A protein surface that mixes charged and greasy side chains sets a binder two chemical tasks at once. It has to cover the nonpolar groups, and it has to offer partners to any charges that it takes away from water. The site studied here, on a bacterial Rha family transcriptional regulator, posed this problem across neighbouring helices, loops and a strand.

The target sequence was: IVEQNETHYVDSREVAEMIGKRHDNLVRDIKGYIKVLEDSSKLSSHNFFEESTYVNSQNTVQPCYLLTKKGCDIVANKMTGSKGILFTATYVDAFHKMDEYIKQQAQLNVPQTPMQE

The starting design, an 84-residue minibinder, was: MSSFEILLEIVRAFARNAEEARKGKRIKEAFKEAKELVKEARKYVKEISPEERQELIKELFKYYKNGFLFTLFPELLDILKSAQ

Co-folded model of the target and the binder:
């Protein structure tokens, strides 16, 4: 049984800022990762990276990616040193907190409001 | 302005900042501005009631859905939750 209702993503532009890499270089790297995944025919790249676009300062449409936690794992695995550690710690914590918040929010949205008061 | 009204403005400003960053190239400035909003929120969070806290969390969550500034959103949420 597979559940996809609460998939969280981080934008590749945000990832690039966090790891100190030019965004166009990160996009190139991710395209390479997608090719490896698709060439394997055993893994769907869509579980890691979703294609997206944005408009840059020159008013042209440019590619970007939305990364799942699994996508962040691939990017982090190619990093060394303190930047890799900090990036990993940050996205792991963020994904965990978002999952916990959504669970708590579902509990808080129970619609039973007393009317007798 | 009450602390609740100030925090509500902060939450809404955070959401506007995230959407502007998504639409353009100003991501470094967006991170800097968002960090300042998080710092500002800390000044007022102790003065709100549990009911006001829940309202602010709902307002913040209303705008987050695969949102830009994903890594700063949990920090603001933690601050709001710490009002308990």
């Amino acid at each position: 049984i597979v559940e996809q209702n609460e998939t969280h993503y981080v934008d590749s532009r945000e990832v690039a800022e966090m790891i100190g890499k030019r965004h166009d270089n990160l996009v190139r790297d991710i395209k390479g990762y997608i090719k490896v995944l698709e060439d394997s025919s055993k893994l769907s790249s869509h579980n890691f990276f979703e294609e997206s676009t944005y408009v840059n300062s020159q008013n042209t449409v440019q590619p970007c990616y939305l990364l799942t936690k699994k996508g962040c794992d691939i990017v982090a695995n190619k990093m060394t040193g303190s930047k890799g550690i900090l990036f990993t710690a940050t996205y792991v914590d963020a994904f965990h907190k978002m999952d916990e918040y959504i669970k708590q929010q579902a509990q808080l949205n129970v619609p039973q409001t007393p009317m007798q008061e | 302005m009450s602390s609740f009204e100030i925090l509500l403005e902060i939450v809404r400003a955070f959401a506007r900042n995230a959407e502007e960053a998504r639409k353009g190239k100003r991501i470094k400035e967006a991170f800097k501005e968002a960090k300042e909003l998080v710092k500002e929120a800390r000044k007022y969070v102790k003065e709100i009631s549990p009911e006001e806290r829940q309202e602010l969390i709902k307002e913040l969550f209303k705008y987050y859905k695969n949102g830009f500034l994903f890594t700063l959103f949990p920090e603001l949420l933690d601050i709001l939750k710490s009002a308990q």

Every structure and every verdict on binding came from computation, and none from measurement.

In the starting model, binder residues 22 to 31 faced the target's Arg13, Glu14 and Glu17. A binder loop leading into the fourth helix wrapped around the target's Glu14, while the third and fourth helices lay against the target helix bearing Ala94, Lys97, Met98 and Tyr101. Each mutant was compared with the parent sequence, meaning the best design up to that point, and all mutations were in the binder.

Grafting Phe68Gln + Leu69Glu onto the parent sequence loosened its predicted grip on the target. The binder's Phe68 had rested on the target's Asp11 and Arg13, and the backbone of Leu69 had hydrogen-bonded to the target's Glu14. The mutant could not be placed reliably, so its contacts were unknown. Losing an aromatic ring and bringing an acid near Glu14 were both plausible costs.

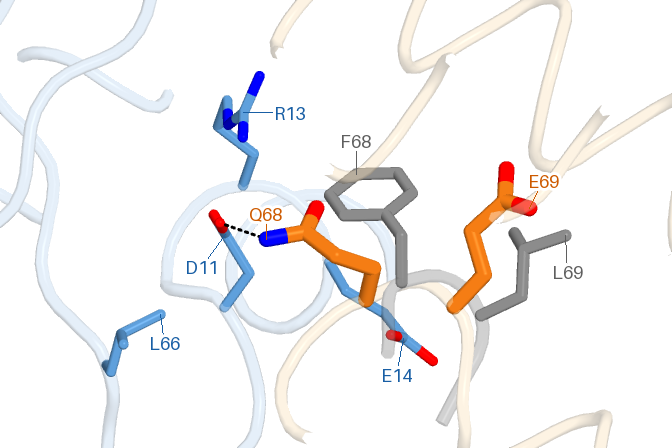
Phe68Gln + Leu69Glu near the target's Asp11, Arg13 and Glu14, with old side chains in gray, new ones in orange and target residues in blue. Here and below, any dashes link polar atoms that lie close in one sampled model; the text counts only contacts that most of the models share.

Predicted affinity following Lys25Asp + Leu77Val turned out higher. The binder's Lys25 had held no lasting contact, whereas Asp25 lay against the target's Asn56 and Ser57 and hydrogen-bonded to the Ser57 backbone, as a short carboxylate readily does. Val77 gave up the contact of Leu77 with the target's Tyr101, and the binder's Phe31 reached the target's Met18. Neither mutation could be credited alone, and both entered the parent sequence.

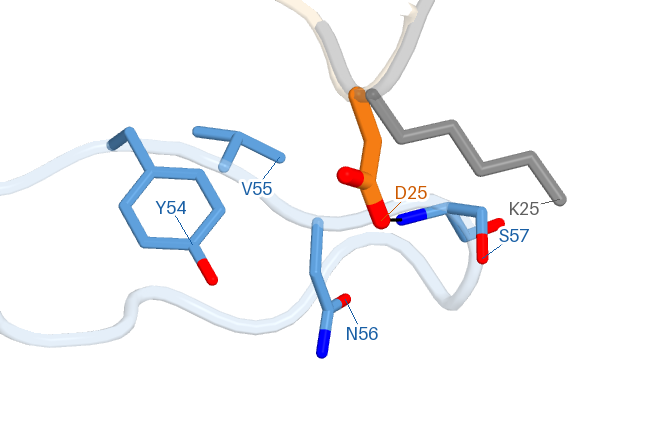
Lys25Asp beside the target's Tyr54, Val55, Asn56 and Ser57.

Benchmarked against the parent sequence, Phe31Tyr ranked about equally for predicted binding. The phenylalanine had covered the target's Glu14, Glu17 and Met18, while tyrosine kept only Glu14. The binder's Asp25 added contacts with the target's Tyr54 and Val55, which may have compensated. Like every mutant that only matched its parent, this one was set aside.

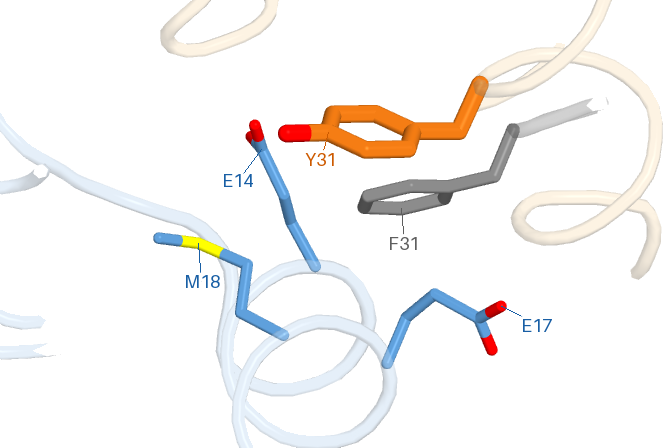
Phe31Tyr with the target's Glu14, Glu17 and Met18.

The Phe31Leu + Phe70Leu mutant was expected to be about as able to bind the target as its parent. Leu31 touched only the target's Glu17. Leu70 reproduced the packing of Phe70 on the target's Val10, Ala94 and Phe95, along with its backbone hydrogen bond to Glu14. That nonpolar patch apparently accepted an aliphatic side chain as readily as a ring.

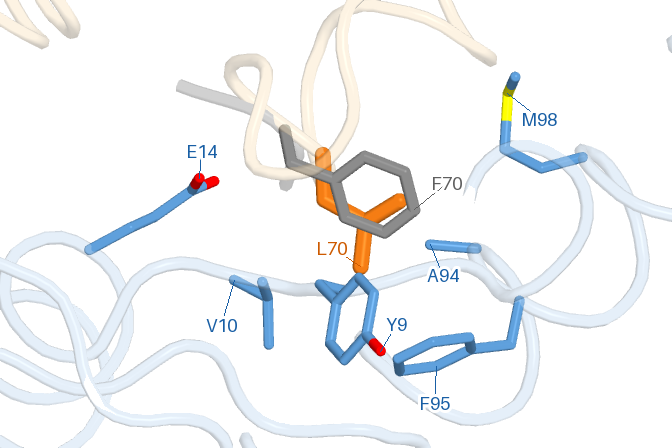
Phe70Leu among the target's Val10, Glu14, Ala94 and Phe95.

The modelled complex with Tyr64Met held together about as tightly as the parent's. The binder's Tyr64 had hydrogen-bonded to the target's His8 and leaned on Met98, and methionine kept neither contact. Elsewhere, Asp25 met the target's Tyr54 and Val77 met its Lys97. Either these offset the loss or the tyrosine had contributed little.

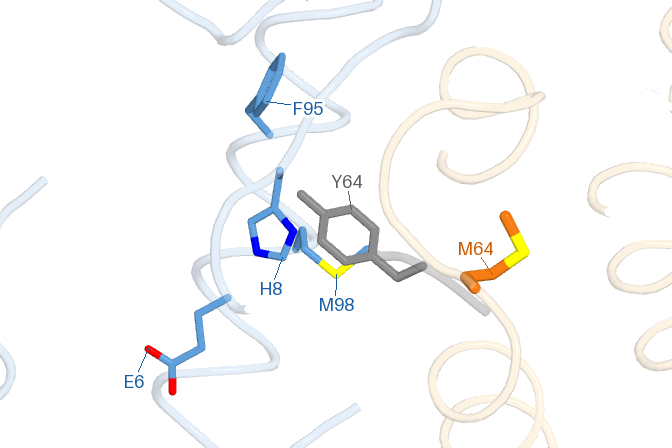
Tyr64Met near the target's His8 and Met98.

Introducing Asp25Gly left the predicted grip essentially unchanged. Glycine lost the packing on the target's Asn56 and Ser57 and the hydrogen bond to the Ser57 backbone, and the binder's Phe31 left the target's Met18. The aspartate's contacts therefore seemed dispensable. The earlier gain might instead have come from removing Lys25 or from introducing Val77.

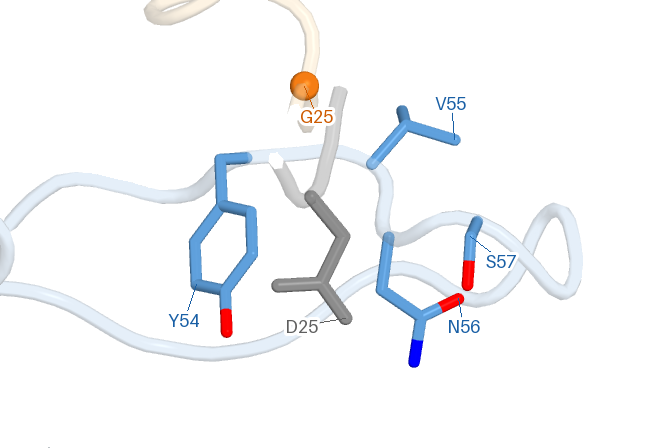
Asp25Gly beside the target's Asn56 and Ser57.

Computed affinity following Phe61His came out lower. In the binder's third helix, histidine lay against the target's Met98 and Tyr101 just as phenylalanine had. Elsewhere, Asp25 gained the target's Tyr54 and Phe31 lost its Met18. The contacts alone did not explain the decline, but imidazole is harder to strip of water than a phenyl ring and probably suited these greasy neighbours less well.

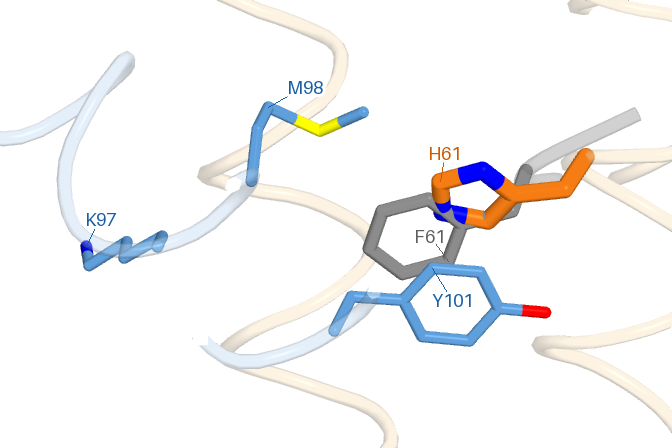
Phe61His against the target's Met98 and Tyr101.

Set against the parent sequence, Gly24Ala + Phe70Arg ranked lower for predicted binding. Ala24 lost the backbone hydrogen bond that glycine had made to the target's Arg13. Arg70 kept its backbone bond to the target's Glu14 but abandoned Val10, Ala94 and Phe95, instead packing on Tyr9 and hydrogen-bonding to its backbone. The binder shifted, its Asp25 leaving the target's Ser57 and its Phe73 leaving Met98. A charged side chain seemed a poor fit for the nonpolar patch, though either mutation could have done the harm.

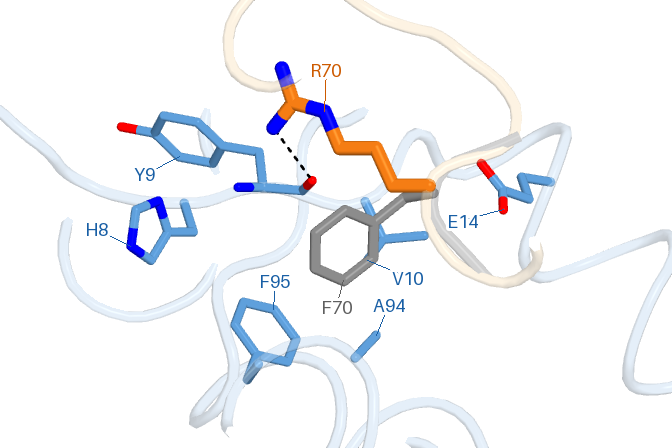
Phe70Arg with the target's Tyr9, Val10, Glu14, Ala94 and Phe95.

Phe61Leu was predicted to leave the binder about as capable of binding as before. Leucine retained the target's Met98 and Tyr101 and also reached Ile102 and Gln105, while the binder's Tyr64 gained a hydrogen bond to the target's Glu6. The extra contacts brought no clear benefit. Taken with histidine, this suggested that position 61 needed hydrophobicity more than aromaticity.

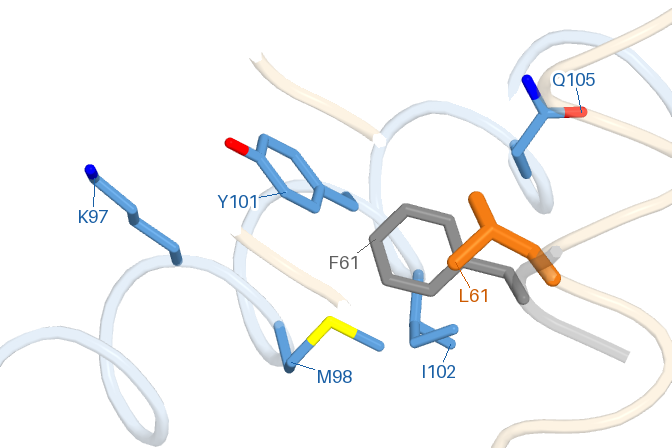
Phe61Leu with the target's Met98, Tyr101, Ile102 and Gln105.

The complex formed by Leu72Ala was computed to be about as tight as the parent's. The binder's Leu72 had only grazed the target's Glu14, and alanine made no persistent contact. Trimming so marginal a side chain evidently cost the interface little.

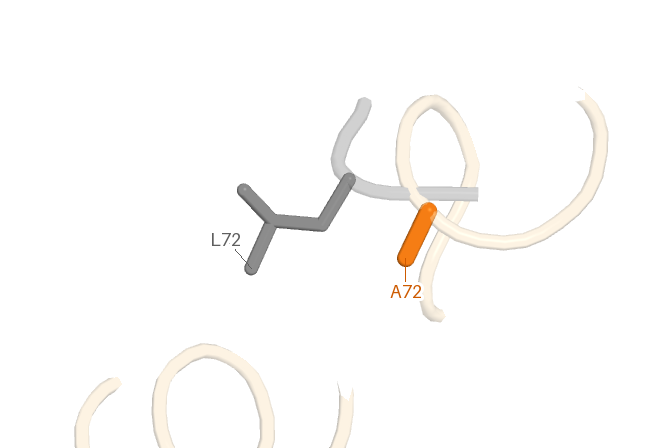
Leu72Ala, with no target residue near enough to be drawn.

Placing Gly24Phe in the parent sequence weakened its modelled hold on the target. The backbone hydrogen bond to the target's Arg13 disappeared, and the ring merely brushed Arg13 and Val55. The binder's adjacent Asp25 also lost the target's Ser57. Alanine had broken the same bond, so this loop probably relied on the backbone freedom or small size of glycine.

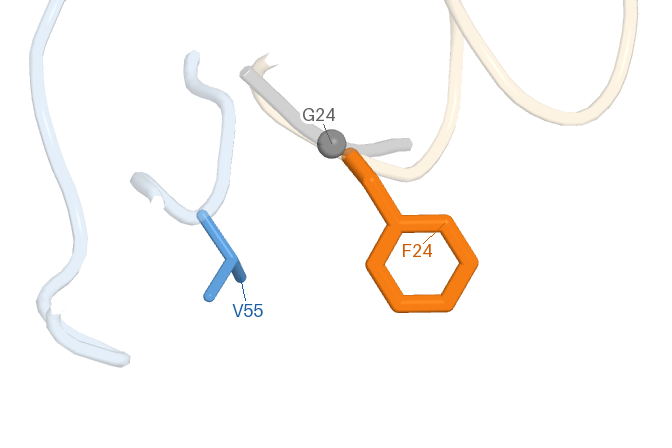
Gly24Phe near the target's Val55.

Predicted affinity following Arg22Tyr + Phe70Arg was far lower. Tyr22 kept the backbone hydrogen bond to the target's Arg13, added packing on Asp11 and Arg13, and hydrogen-bonded to Glu14. Arg70, however, lost the target's Val10, Ala94 and Phe95 and the backbone bond to Glu14, which it now scarcely reached. The binder's Phe68 also left the target's Asp11, and Asp25 left Ser57. With both Arg70 mutants faring poorly, arginine was the likely culprit, although it was never tested alone.

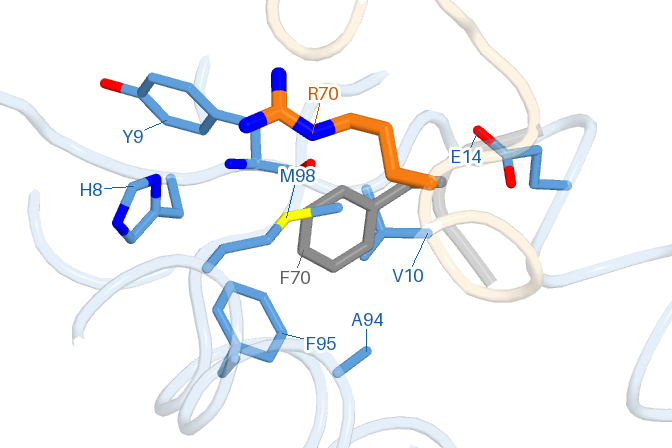
Phe70Arg with the target's Val10, Glu14, Ala94 and Phe95.

Compared with the parent sequence, Pro74Ala ranked higher for predicted binding. Proline, in the binder's fourth helix, had touched the target's Ala94 and Lys97, whereas alanine sat against Ala94 and Met98. The binder shifted, with Tyr64 leaving the target's Met98 and Phe70 leaving Val10. Alanine is compact and restores the backbone NH that proline lacks, so it may have let the two helices settle together more comfortably. Ala74 was carried forward.

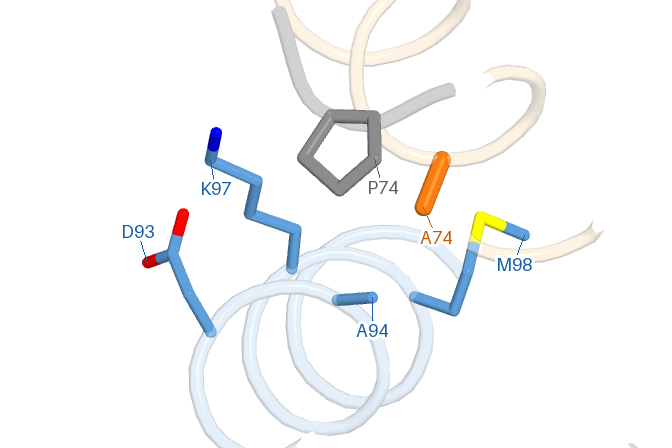
Pro74Ala facing the target's Ala94, Lys97 and Met98.

The Lys28Glu + Asp78Glu mutant was expected to be less able to bind the target. The binder's Lys28 had formed a salt bridge with the target's Glu17, and Glu28 put a like charge there and made only glancing contact. Glu78 still lay against the target's Lys97 but lost the salt bridge made by Asp78, showing that conserving a charge need not conserve its geometry. The two broken ion pairs offered a likely explanation, though their shares could not be separated.

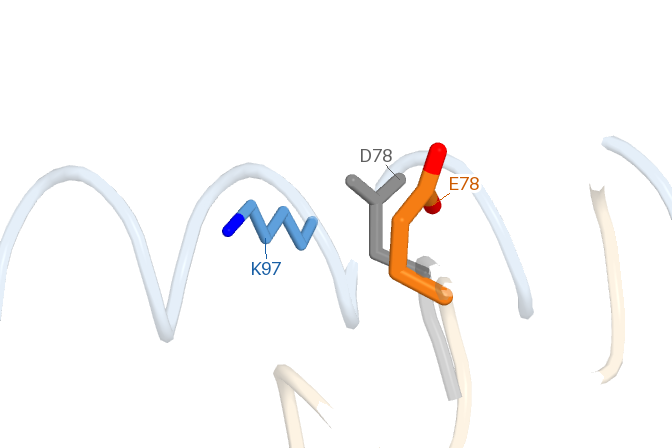
Asp78Glu beside the target's Lys97.

The modelled complex with Arg22Gln + Val77Phe was less tight than the parent's. Gln22 preserved the backbone hydrogen bond to the target's Arg13. Val77, which in this parent rested on the target's Met98 and Tyr101, gave way to a ring lying on Lys97 and Tyr101. Phenylalanine may have been too bulky between the helices, but the loss of a positive charge at 22 could also have mattered.

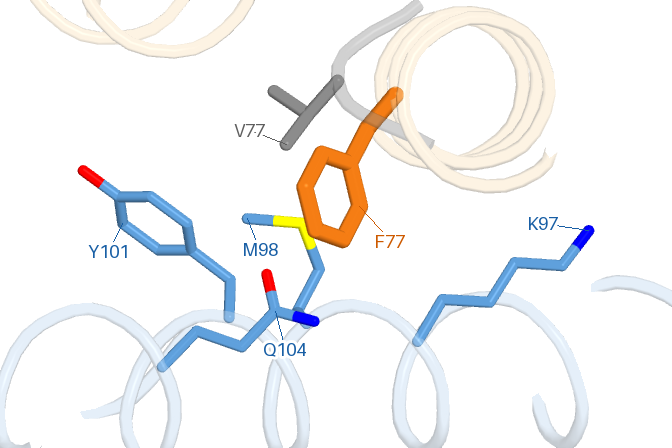
Val77Phe with the target's Lys97, Met98 and Tyr101.

Adding Glu75Ala to the parent sequence made little difference to its predicted grip. The binder's Glu75 had been at the very edge of contact with the target's Lys97, and alanine had no stable partner. Opposite charges that hardly meet in water usually contribute little.

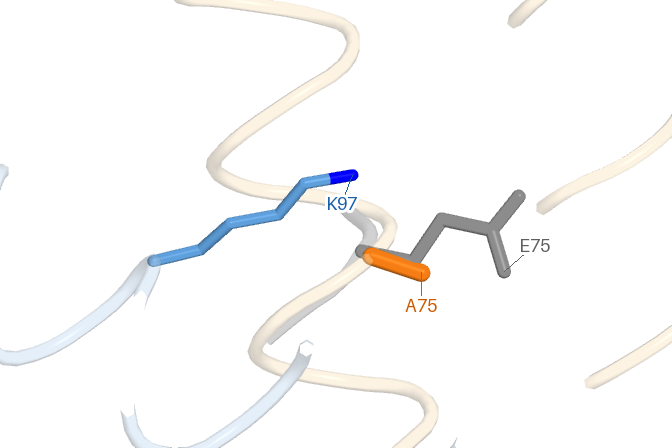
Glu75Ala near the target's Lys97.

Computed affinity following Phe61Met + Glu75Asn stayed about level. Met61 kept the contact of phenylalanine with the target's Tyr101 and added Met98, while Asn75 formed a hydrogen bond to the target's Lys97. The result fitted a tolerance for various nonpolar side chains at 61. The new hydrogen bond, presumably competing with water, brought no evident reward.

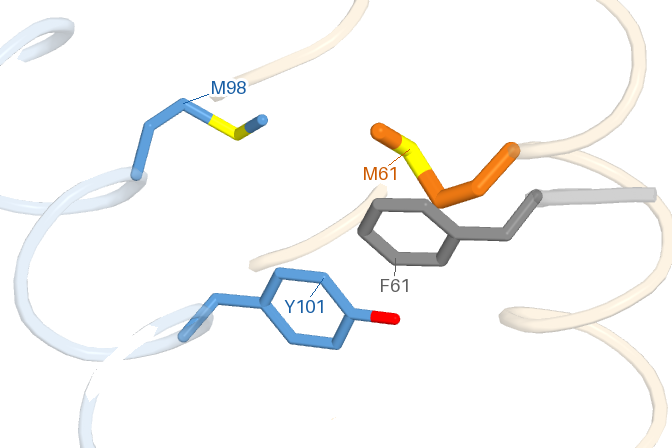
Phe61Met against the target's Met98 and Tyr101.

Judged against the parent sequence, Ile27Val + Asn66Gly ranked higher for predicted binding. Ile27 had lain on the target's Arg13 and Glu17, and the smaller valine kept only Arg13. In this parent, Asn66 had no lasting target contact, and neither did its replacement. The contacts did not account for the gain, although valine might have eased crowding or glycine might have relaxed the binder loop. Both mutations were retained.

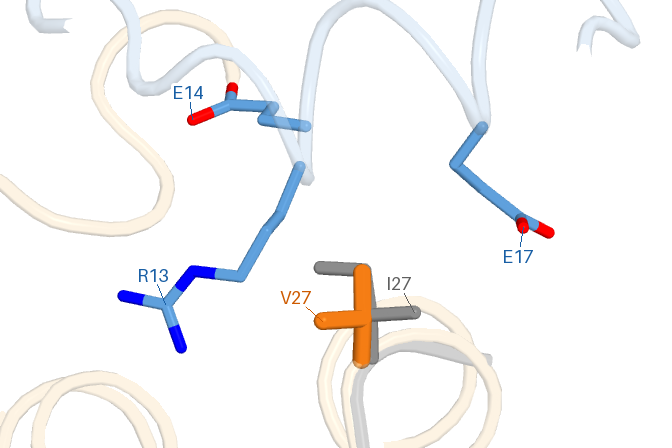
Ile27Val with the target's Arg13, Glu14 and Glu17.

Leu69Gly + Lys81Met was predicted to leave the binder less able to bind. Gly69 maintained the backbone hydrogen bond to the target's Glu14, but the binder's Phe68 lost the target's Arg13 and Thr71 lost Met18, despite new contacts from Tyr64 and Phe70 nearby. Met81 kept the lysine's packing on the target's Tyr101 but not on Gln104. Leucine may have braced the loop, or lysine may have better suited the polar rim.

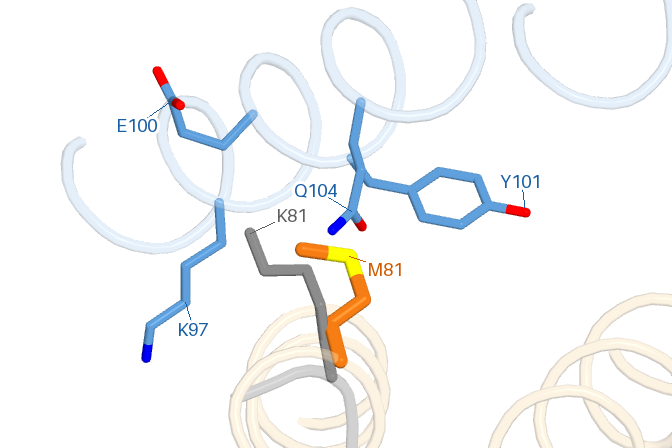
Lys81Met near the target's Tyr101 and Gln104.

The best design overall carried Lys25Asp + Ile27Val + Asn66Gly + Pro74Ala + Leu77Val. It ranked far above the starting design for predicted binding, and its interface was modelled with confidence.

Its sequence was: MSSFEILLEIVRAFARNAEEARKGDRVKEAFKEAKELVKEARKYVKEISPEERQELIKELFKYYKGGFLFTLFAELVDILKSAQ

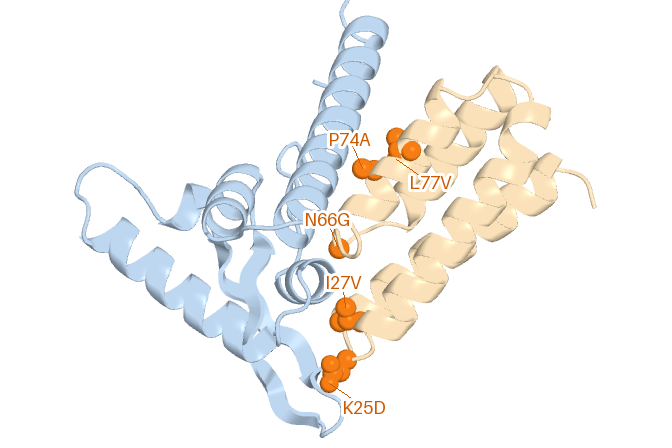
The whole final complex, with the target in pale blue, the binder in pale orange and the side chains that differ from the start as orange spheres.

The predictions favored a binder that covered the target's nonpolar helix face with side chains of the right size. Binder position 70, against the target's Ala94 and Phe95, accepted phenylalanine or leucine, and position 61, against Tyr101, accepted phenylalanine, leucine or methionine. Alanine was preferred to proline at 74, facing the target's Ala94 and Met98. Valine at 77 and 27 and glycine at 66 belonged to improved designs, though each arrived with a second mutation.

Around the target's Arg13 and Glu14, the favored designs relied heavily on backbone hydrogen bonds, from binder residues 22 and 24 to Arg13 and from 69, 70 and 71 to Glu14. They kept glycine at 24 and retained Arg22, Phe68 and Leu69, although those three were changed only in double mutants. At the rim they kept Lys28 opposite the target's Glu17, Asp78 opposite Lys97 and Lys81 near Gln104, again on the evidence of paired mutations. Binder positions 25, 31, 64, 72 and 75 tolerated the replacements tried with little change in predicted binding.

The predictions argued most directly against histidine at 61 and a bulky residue at 24. Less directly, they disfavored arginine at 70, phenylalanine at 77, and acidic side chains at 28 or 69, close to the target's own glutamates.